# An antibody Fv against a bacterial nucleotidyl transferase domain, swap by swap

A tryptophan on a helix was the landmark of this site, with the antibody's light-chain loops gathered around it. The target was a bacterial polymerase nucleotidyl transferase domain-containing protein.

Target sequence: MDKREAVNEAIDKVRAYKSLVKKYFPVPVEKVYLFGSYAKGSFRKDSDIDVAIVVNHIEGDFFSIDPLLWNLKHQIDDRIEPILIATDSDMVDFLGEVKKFGMEIV

Starting Fv: VH: QVQLVQSGAEVKKPGASVKVSCKASGYTFTSYNMEWVRQAPRQGLEWMGEIYGFSDHTRLNQKFKDRVTMTRDTSTSTVYMELSSLRSEDTAVYYCARRDYGGALDYWGQGTLVTVSS VL: DIVMTQTPLSLSVTPGQPASISCRSSQSIKRKYGNTLLYWYLHKPGQPPQLLIYEVSNRASGVPDRFSGSGSGTDFTLKISRVEAEDVGVYYCMQAYKKPDTFGGGTKVEIK

Here is the predicted structure of the unmutated complex.
Amino acid sequence: MDKREAVNEAIDKVRAYKSLVKKYFPVPVEKVYLFGSYAKGSFRKDSDIDVAIVVNHIEGDFFSIDPLLWNLKHQIDDRIEPILIATDSDMVDFLGEVKKFGMEIV
Amino acid sequence: QVQLVQSGAEVKKPGASVKVSCKASGYTFTSYNMEWVRQAPRQGLEWMGEIYGFSDHTRLNQKFKDRVTMTRDTSTSTVYMELSSLRSEDTAVYYCARRDYGGALDYWGQGTLVTVSS
Amino acid sequence: DIVMTQTPLSLSVTPGQPASISCRSSQSIKRKYGNTLLYWYLHKPGQPPQLLIYEVSNRASGVPDRFSGSGSGTDFTLKISRVEAEDVGVYYCMQAYKKPDTFGGGTKVEIK
């Protein structure tokens, strides 16, 4: 599989993951980004598929819903490395770093 | 409150199958995954697999993949675990447990003793 | 599979004294993003297992503050600051980082 096909496969996996997360997640998912090496084109065969799940606000303890992202990825692709970003508590602007080379998955 | 009620004890011969049920109540059944964990005599806990709350998708421990089937009935809020080709080493207490969003097994059924004897 | 190794296998404690249980994973279970999926359960005689600690250090609802968890990477610890009679049972760590989920071999805690 060439690099263009591998990126397209990763995008398809992230789109499937987005759909699954939106079904289970107790808060609205605002945006999803593919970022990291797959978004930059610098990935290797074993590279993580870095995925940002963006919500506005998390009611309650952040720890209570973050592991759901980890459990759901096993249905799609174990290479997925999810991060949950709540924009109202993203004090170091991690989302800004994600957007630098990331691509939004619609 | 959340409650998981399992079917009663079973005695089986080697080569037979057993199907254990777990009826859930006190929460939205389709919102949480259900896990199966067993404990053989004088041994620790062993994860067997899970069935998803939203779908019939399962993830099974490779150790059991050819012998274990997990199903569910959303109209009765019940999950089932079937273990086939039973061996004496399958003698154990079988638990269902709900996986919460934090990844923990937060509520457990009372356990079902399955005894496999010749 | 990730092997979880608990020590000691058993622990006999004078009431009111501290206890410490170690759990070591055969490989790092640290996530790239998010908290470590390491859990502690207590299995009392005649009862199903009950959750004590989730994500290394967070006490489950109703768990007394004499229980605490710590650790990172491959090394994790459950501490009971003052052991009471109701704490008797077998303690298990569990990782949910990689499938299959795996438990430690258990640590039996008894009162002297």

Every structure and outcome here was computed by a prediction model, with no assay behind it. Binder residues carry H: or L: for the heavy or light chain, and target residues have no prefix. Numbering is sequential along each chain, with no antibody scheme. Each variant was made from the best design so far, called the parent.

## The loops around W70 and Q75

With L:L37D and L:Y97V applied, predicted binding was sharply reduced. In the parent, L:L37 in CDR-L1 lay against P67 and W70, while L:Y97 in CDR-L3 met W70 through packing and a backbone hydrogen bond. The variant could not be placed reliably. A carboxylate probably suited this nonpolar patch poorly, though neither swap was tested alone.

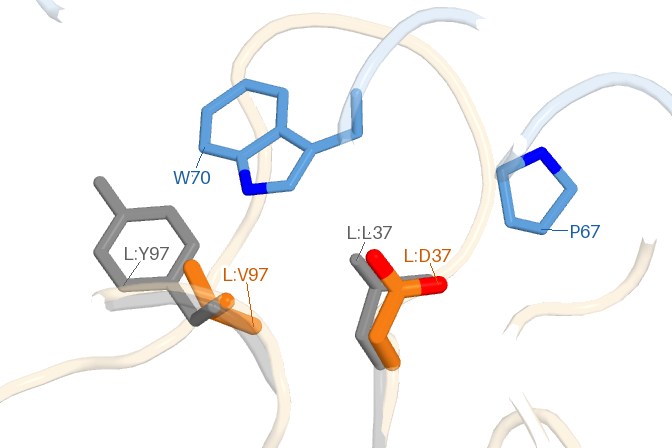
L:L37D and L:Y97V laid onto the parent's pose near P67 and W70, with old side chains gray, new ones orange and target residues blue. Only one of the repeated predictions is pictured each time, with dashes for its possible hydrogen bonds; some don't hold up in repeat predictions, and the text doesn't count them.

If I had to sum up the prediction for H:H57I in a word, it'd be neutral. The CDR-H2 histidine had no stable contact and isoleucine only grazed Q75, so the parent stayed.

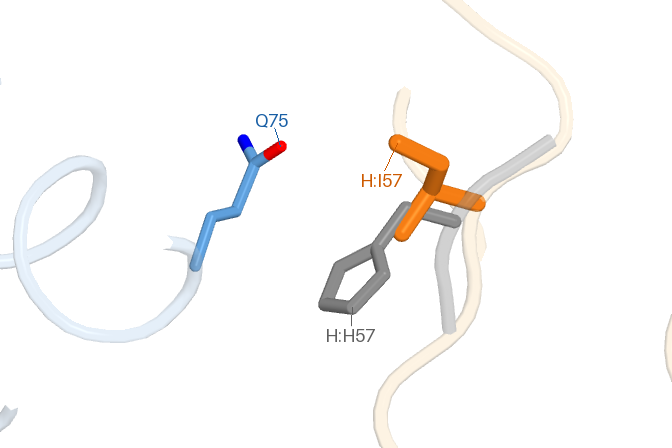
H:H57I beside Q75.

Next came H:A104N in CDR-H3. It enhanced modelled binding and became the parent. Neither residue touched the target consistently. H:F54 gained a contact with L72, so the effect may have been indirect, but the contacts did not explain how.

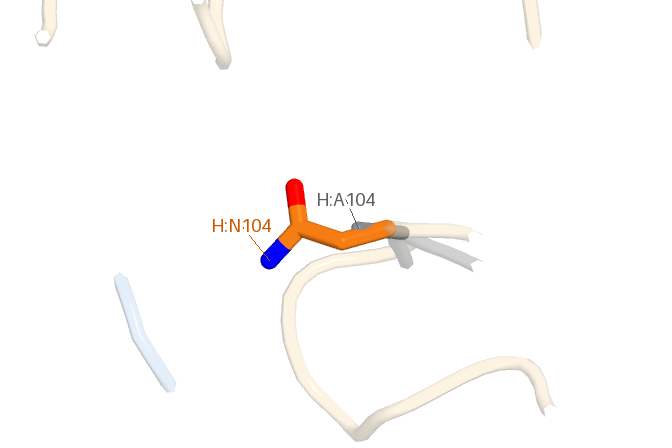
H:A104N, with no target residue near enough to draw.

## The acidic patch and CDR-H2

When the binder underwent L:K32T and L:Y33F, its complex was predicted to form far less readily. In CDR-L1, L:K32 had made salt bridges with D48 and D50. L:Y33 had nestled among F35, E81, P82 and I83 while hydrogen bonding to D50. No trustworthy pose emerged, perhaps because both the charge and the hydroxyl that complemented those acids were gone.

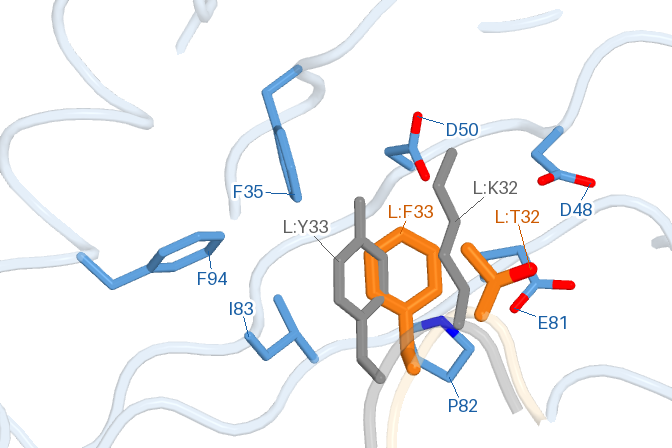
L:K32T and L:Y33F laid onto the parent's pose near F35, D48, D50 and I83.

Note: L:K32N with L:Y33F was expected to weaken the complex. Asparagine traded the salt bridges for hydrogen bonds to D48 and, through backbone, E81. Phenylalanine kept much of the packing and reached F94, but lost the D50 bond. The drop was smaller than with threonine, possibly because asparagine salvaged some polar contact.

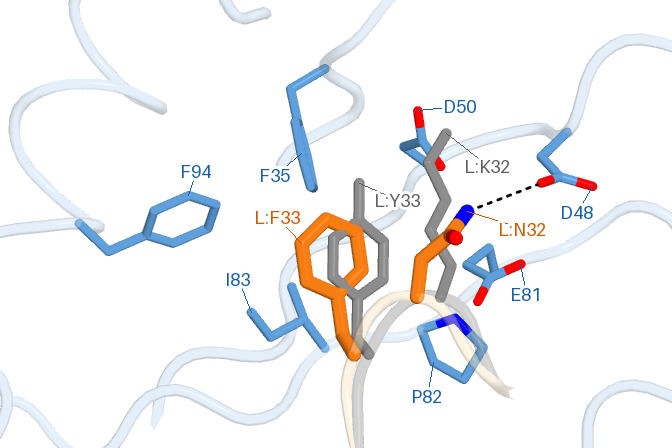
L:K32N and L:Y33F among D48, D50, E81 and F94.

With H:Y52F applied, computed binding was roughly maintained, and the parent stayed. Either ring rested on Q75, suggesting that this CDR-H2 hydroxyl contributed little in that design.

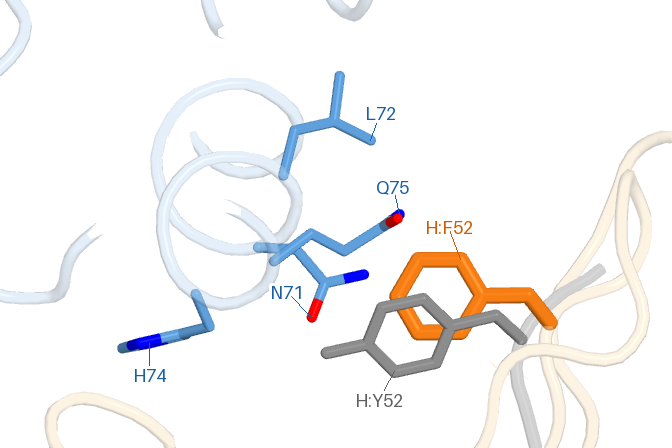
H:Y52F near N71, L72, H74 and Q75.

My one word for the predicted effect of H:N33Q with L:Y33N would be worse. In CDR-H1, both amides merely brushed N71. The light-chain asparagine found a hydrogen bond to D66 but gave up the tyrosine's packing and its bond to D50. Losing the ring seemed the likelier cause, although the pair did not isolate it.

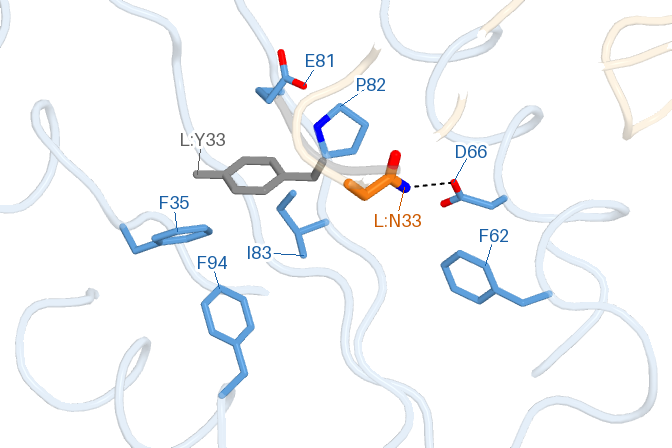
L:Y33N with F35, D66, E81, P82 and I83.

## The flanks at F63 and Y24

The framework swap L:Y54R was examined next. Predicted binding was essentially unaffected, and it was not kept. A glancing contact with D61 became a salt bridge, and nearby light-chain residues settled onto F63 and P67. Meanwhile H:F54 lost L72 and H:Y101 lost P26, which may have cancelled the gain.

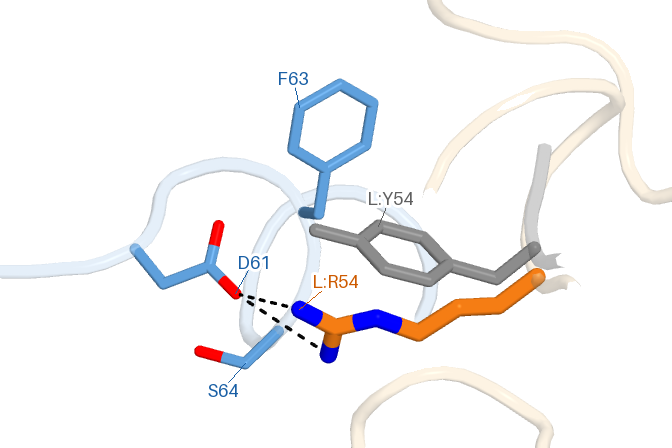
L:Y54R near D61, F63 and S64.

Given H:Y52S and L:Y97I, the complex was expected to form about as readily, so the parent stayed. Serine only skimmed Y24 and Q75, while H:H57 picked up contact with Q75. Isoleucine preserved both the packing and the backbone hydrogen bond at W70, suggesting that an aromatic ring was optional there.

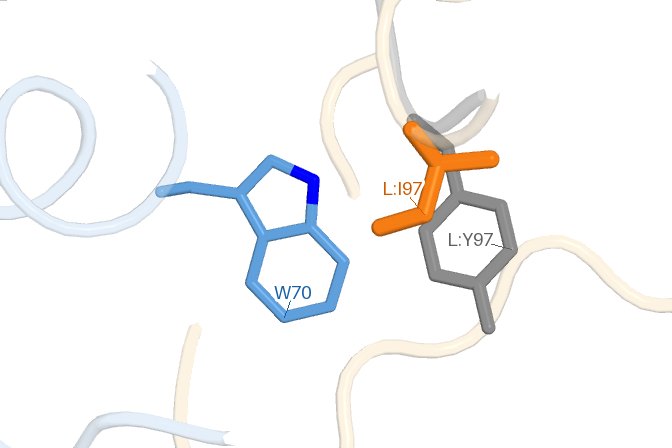
L:Y97I beside W70.

Note: H:H57L with L:N35I was predicted to strengthen the complex, and both were carried forward. In CDR-L1, asparagine had lain against F63, whereas isoleucine spanned F62, F63 and D66 and added a backbone hydrogen bond to D66. The heavy-chain leucine lost the histidine's faint touch on Q75. A nonpolar side chain beside the phenylalanines was a plausible explanation, but the swaps were not separated.

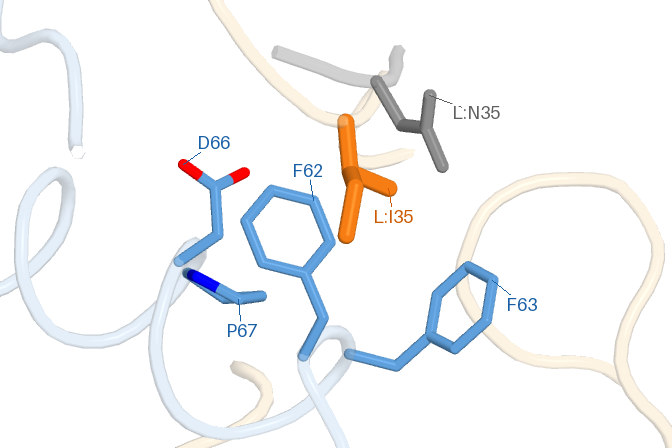
L:N35I among F62, F63, D66 and P67.

With L:I35M and L:L37Y applied, modelled binding fell steeply. The parent's isoleucine and leucine had covered the surface from F62 to W70, and the variant had no dependable pose. The longer methionine or bulkier tyrosine may have crowded a close fit.

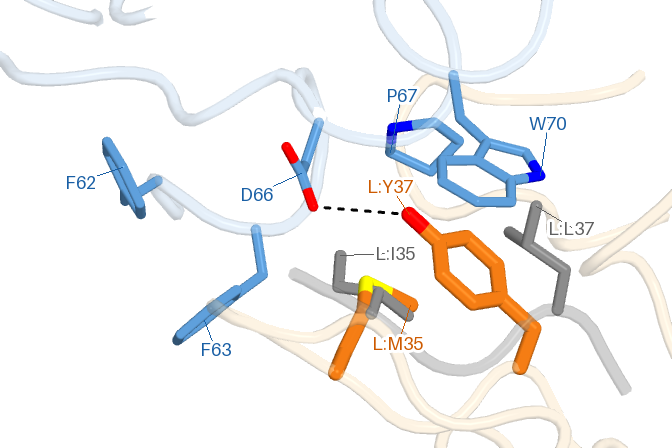
L:I35M and L:L37Y near F62, F63, D66, P67 and W70.

In a word, the prediction for H:F54D with H:R59K was better, and this CDR-H2 pair entered the parent. Aspartate stayed against Y24 and exchanged a backbone hydrogen bond for a side-chain one. Lysine gave up arginine's salt bridge to D78, instead lying along H74 and bonding to its backbone. H:E50 also gained a hydrogen bond to N71 and H:Y52 met Y24 and L72, though L:I35 let go of D66. The loop may have seated better as a whole, and neither swap could take sole credit.

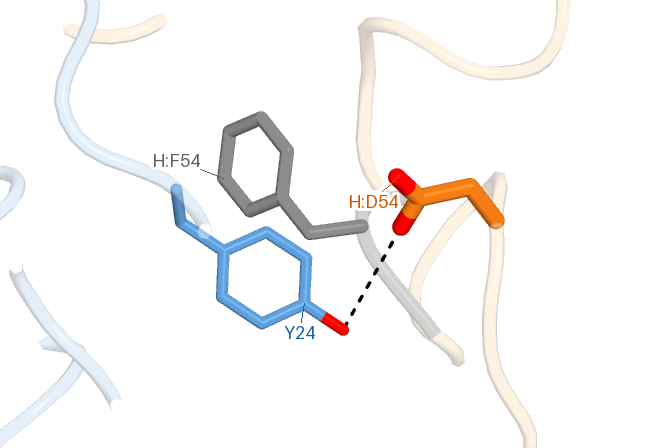
H:F54D beside Y24, with the old binder laid onto the new pose.

## CDR-L1 and the strands

Then came L:Y33H alone. It diminished predicted binding. Histidine retained only I83, losing F35, E81, P82 and the D50 hydrogen bond. This isolated the tyrosine's importance: a smaller, more polar ring apparently could not both cover the patch and reach the acid.

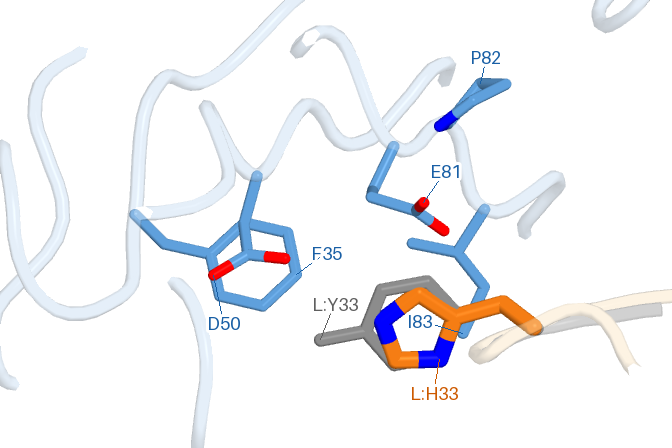
L:Y33H with F35, D50, E81, P82 and I83.

When the binder took on L:R31K and L:Y33K, its complex was expected to form much less readily. L:R31 had paired with D66 and leaned on W70, while L:Y33 had covered the patch around I83. No credible pose remained. Lysine lacks both arginine's flat guanidinium and tyrosine's ring, so lost shape may have outweighed any attraction to nearby acids.

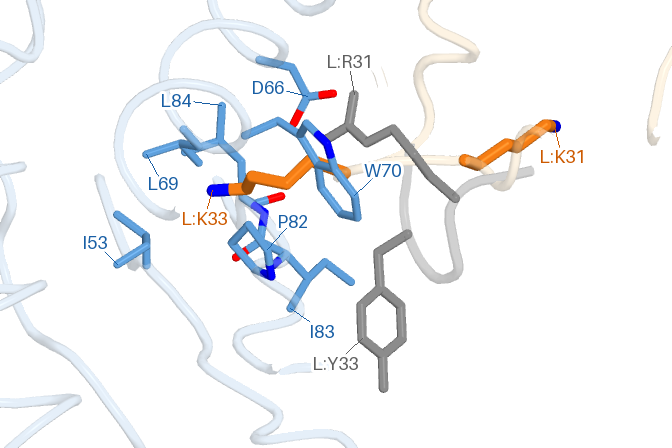
L:R31K and L:Y33K laid onto the parent's pose near D66, W70, P82 and I83.

## Around H74 and CDR-H3

Note: H:K59R with H:G103K was predicted to weaken the complex greatly. Arginine kept the same contacts with H74. In CDR-H3, glycine had just reached P67, whereas lysine found no lasting partner, and H:Y101 lost both P26 and its main-chain hydrogen bond with L68. I suspected that replacing the glycine disturbed the loop, though that swap was never tried alone.

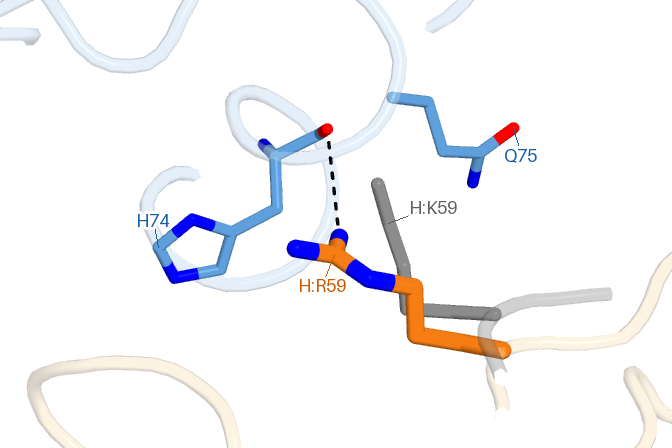
H:K59R beside H74 and Q75.

With H:K59Y and L:K99Y applied, computed binding was much reduced. Both lysines had flanked H74, with H:K59 bonding to its backbone and L:K99, in CDR-L3, to N71. The tyrosines stayed near H74 but made neither bond, and the bonds from H:E50 to N71 and H:T58 to Q75 vanished too. Rigid rings seemed poor substitutes for flexible donors here.

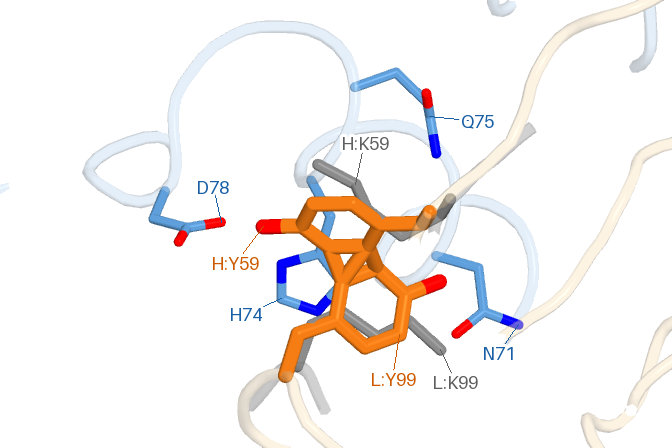
H:K59Y and L:K99Y around N71, H74, Q75 and D78.

If I had to sum up L:K98Q, its predicted binding was worse. This CDR-L3 lysine had only grazed H74, and glutamine made no consistent contact. H:L57 lost Y24, but other contacts appeared, including a salt bridge from H:D54 to K23, so the contacts offered no clear explanation.

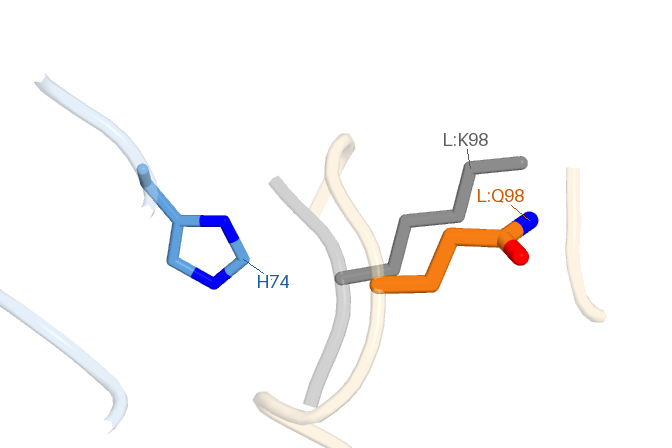
L:K98Q near H74.

## The whole interface

The best design carried H:F54D, H:H57L, H:R59K, H:A104N and L:N35I, and its predicted binding was far better than that of the starting Fv.

Final Fv: VH: QVQLVQSGAEVKKPGASVKVSCKASGYTFTSYNMEWVRQAPRQGLEWMGEIYGDSDLTKLNQKFKDRVTMTRDTSTSTVYMELSSLRSEDTAVYYCARRDYGGNLDYWGQGTLVTVSS VL: DIVMTQTPLSLSVTPGQPASISCRSSQSIKRKYGITLLYWYLHKPGQPPQLLIYEVSNRASGVPDRFSGSGSGTDFTLKISRVEAEDVGVYYCMQAYKKPDTFGGGTKVEIK

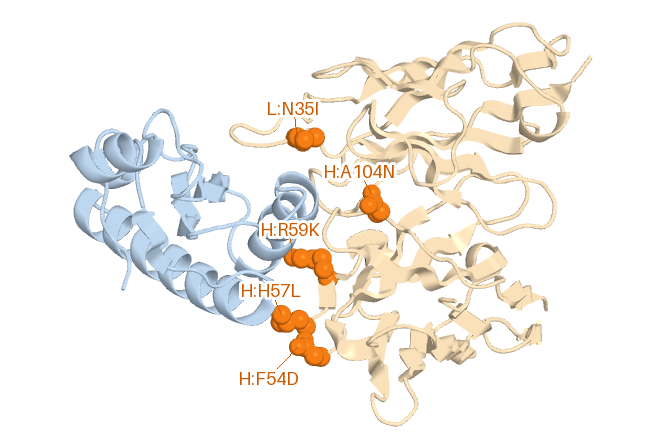
The final complex, with the target pale blue, the binder pale orange and side chains that differ from the start as orange spheres.

On the light chain, the predictions favored keeping L:Y33, with its ring against F35 and the E81 to I83 stretch and its hydroxyl toward D50. Every variant that replaced it fared worse. They also favored positive side chains facing the acids, L:K32 at D48 and D50 and L:R31 at D66, and medium-sized nonpolar ones, L:I35 on F63 and L:L37 on P67 and W70. The evidence for those positions came from paired swaps.

On the heavy chain, they favored the combination of a hydrogen-bond acceptor, H:D54, at Y24 and a flexible donor, H:K59, at H74, with H:E50 and L:K99 bonding to N71 alongside. In CDR-H3, they preferred asparagine to alanine at H:104, and H:Y101 and H:G102 held the target backbone at L68 and S64.

The swaps to avoid, as modelled, were L:K98Q and the combinations that put charge or bulk at L:L37, lysine at H:G103, or tyrosines in place of the lysines around H74. Adding a salt bridge to D61 brought no predicted advantage.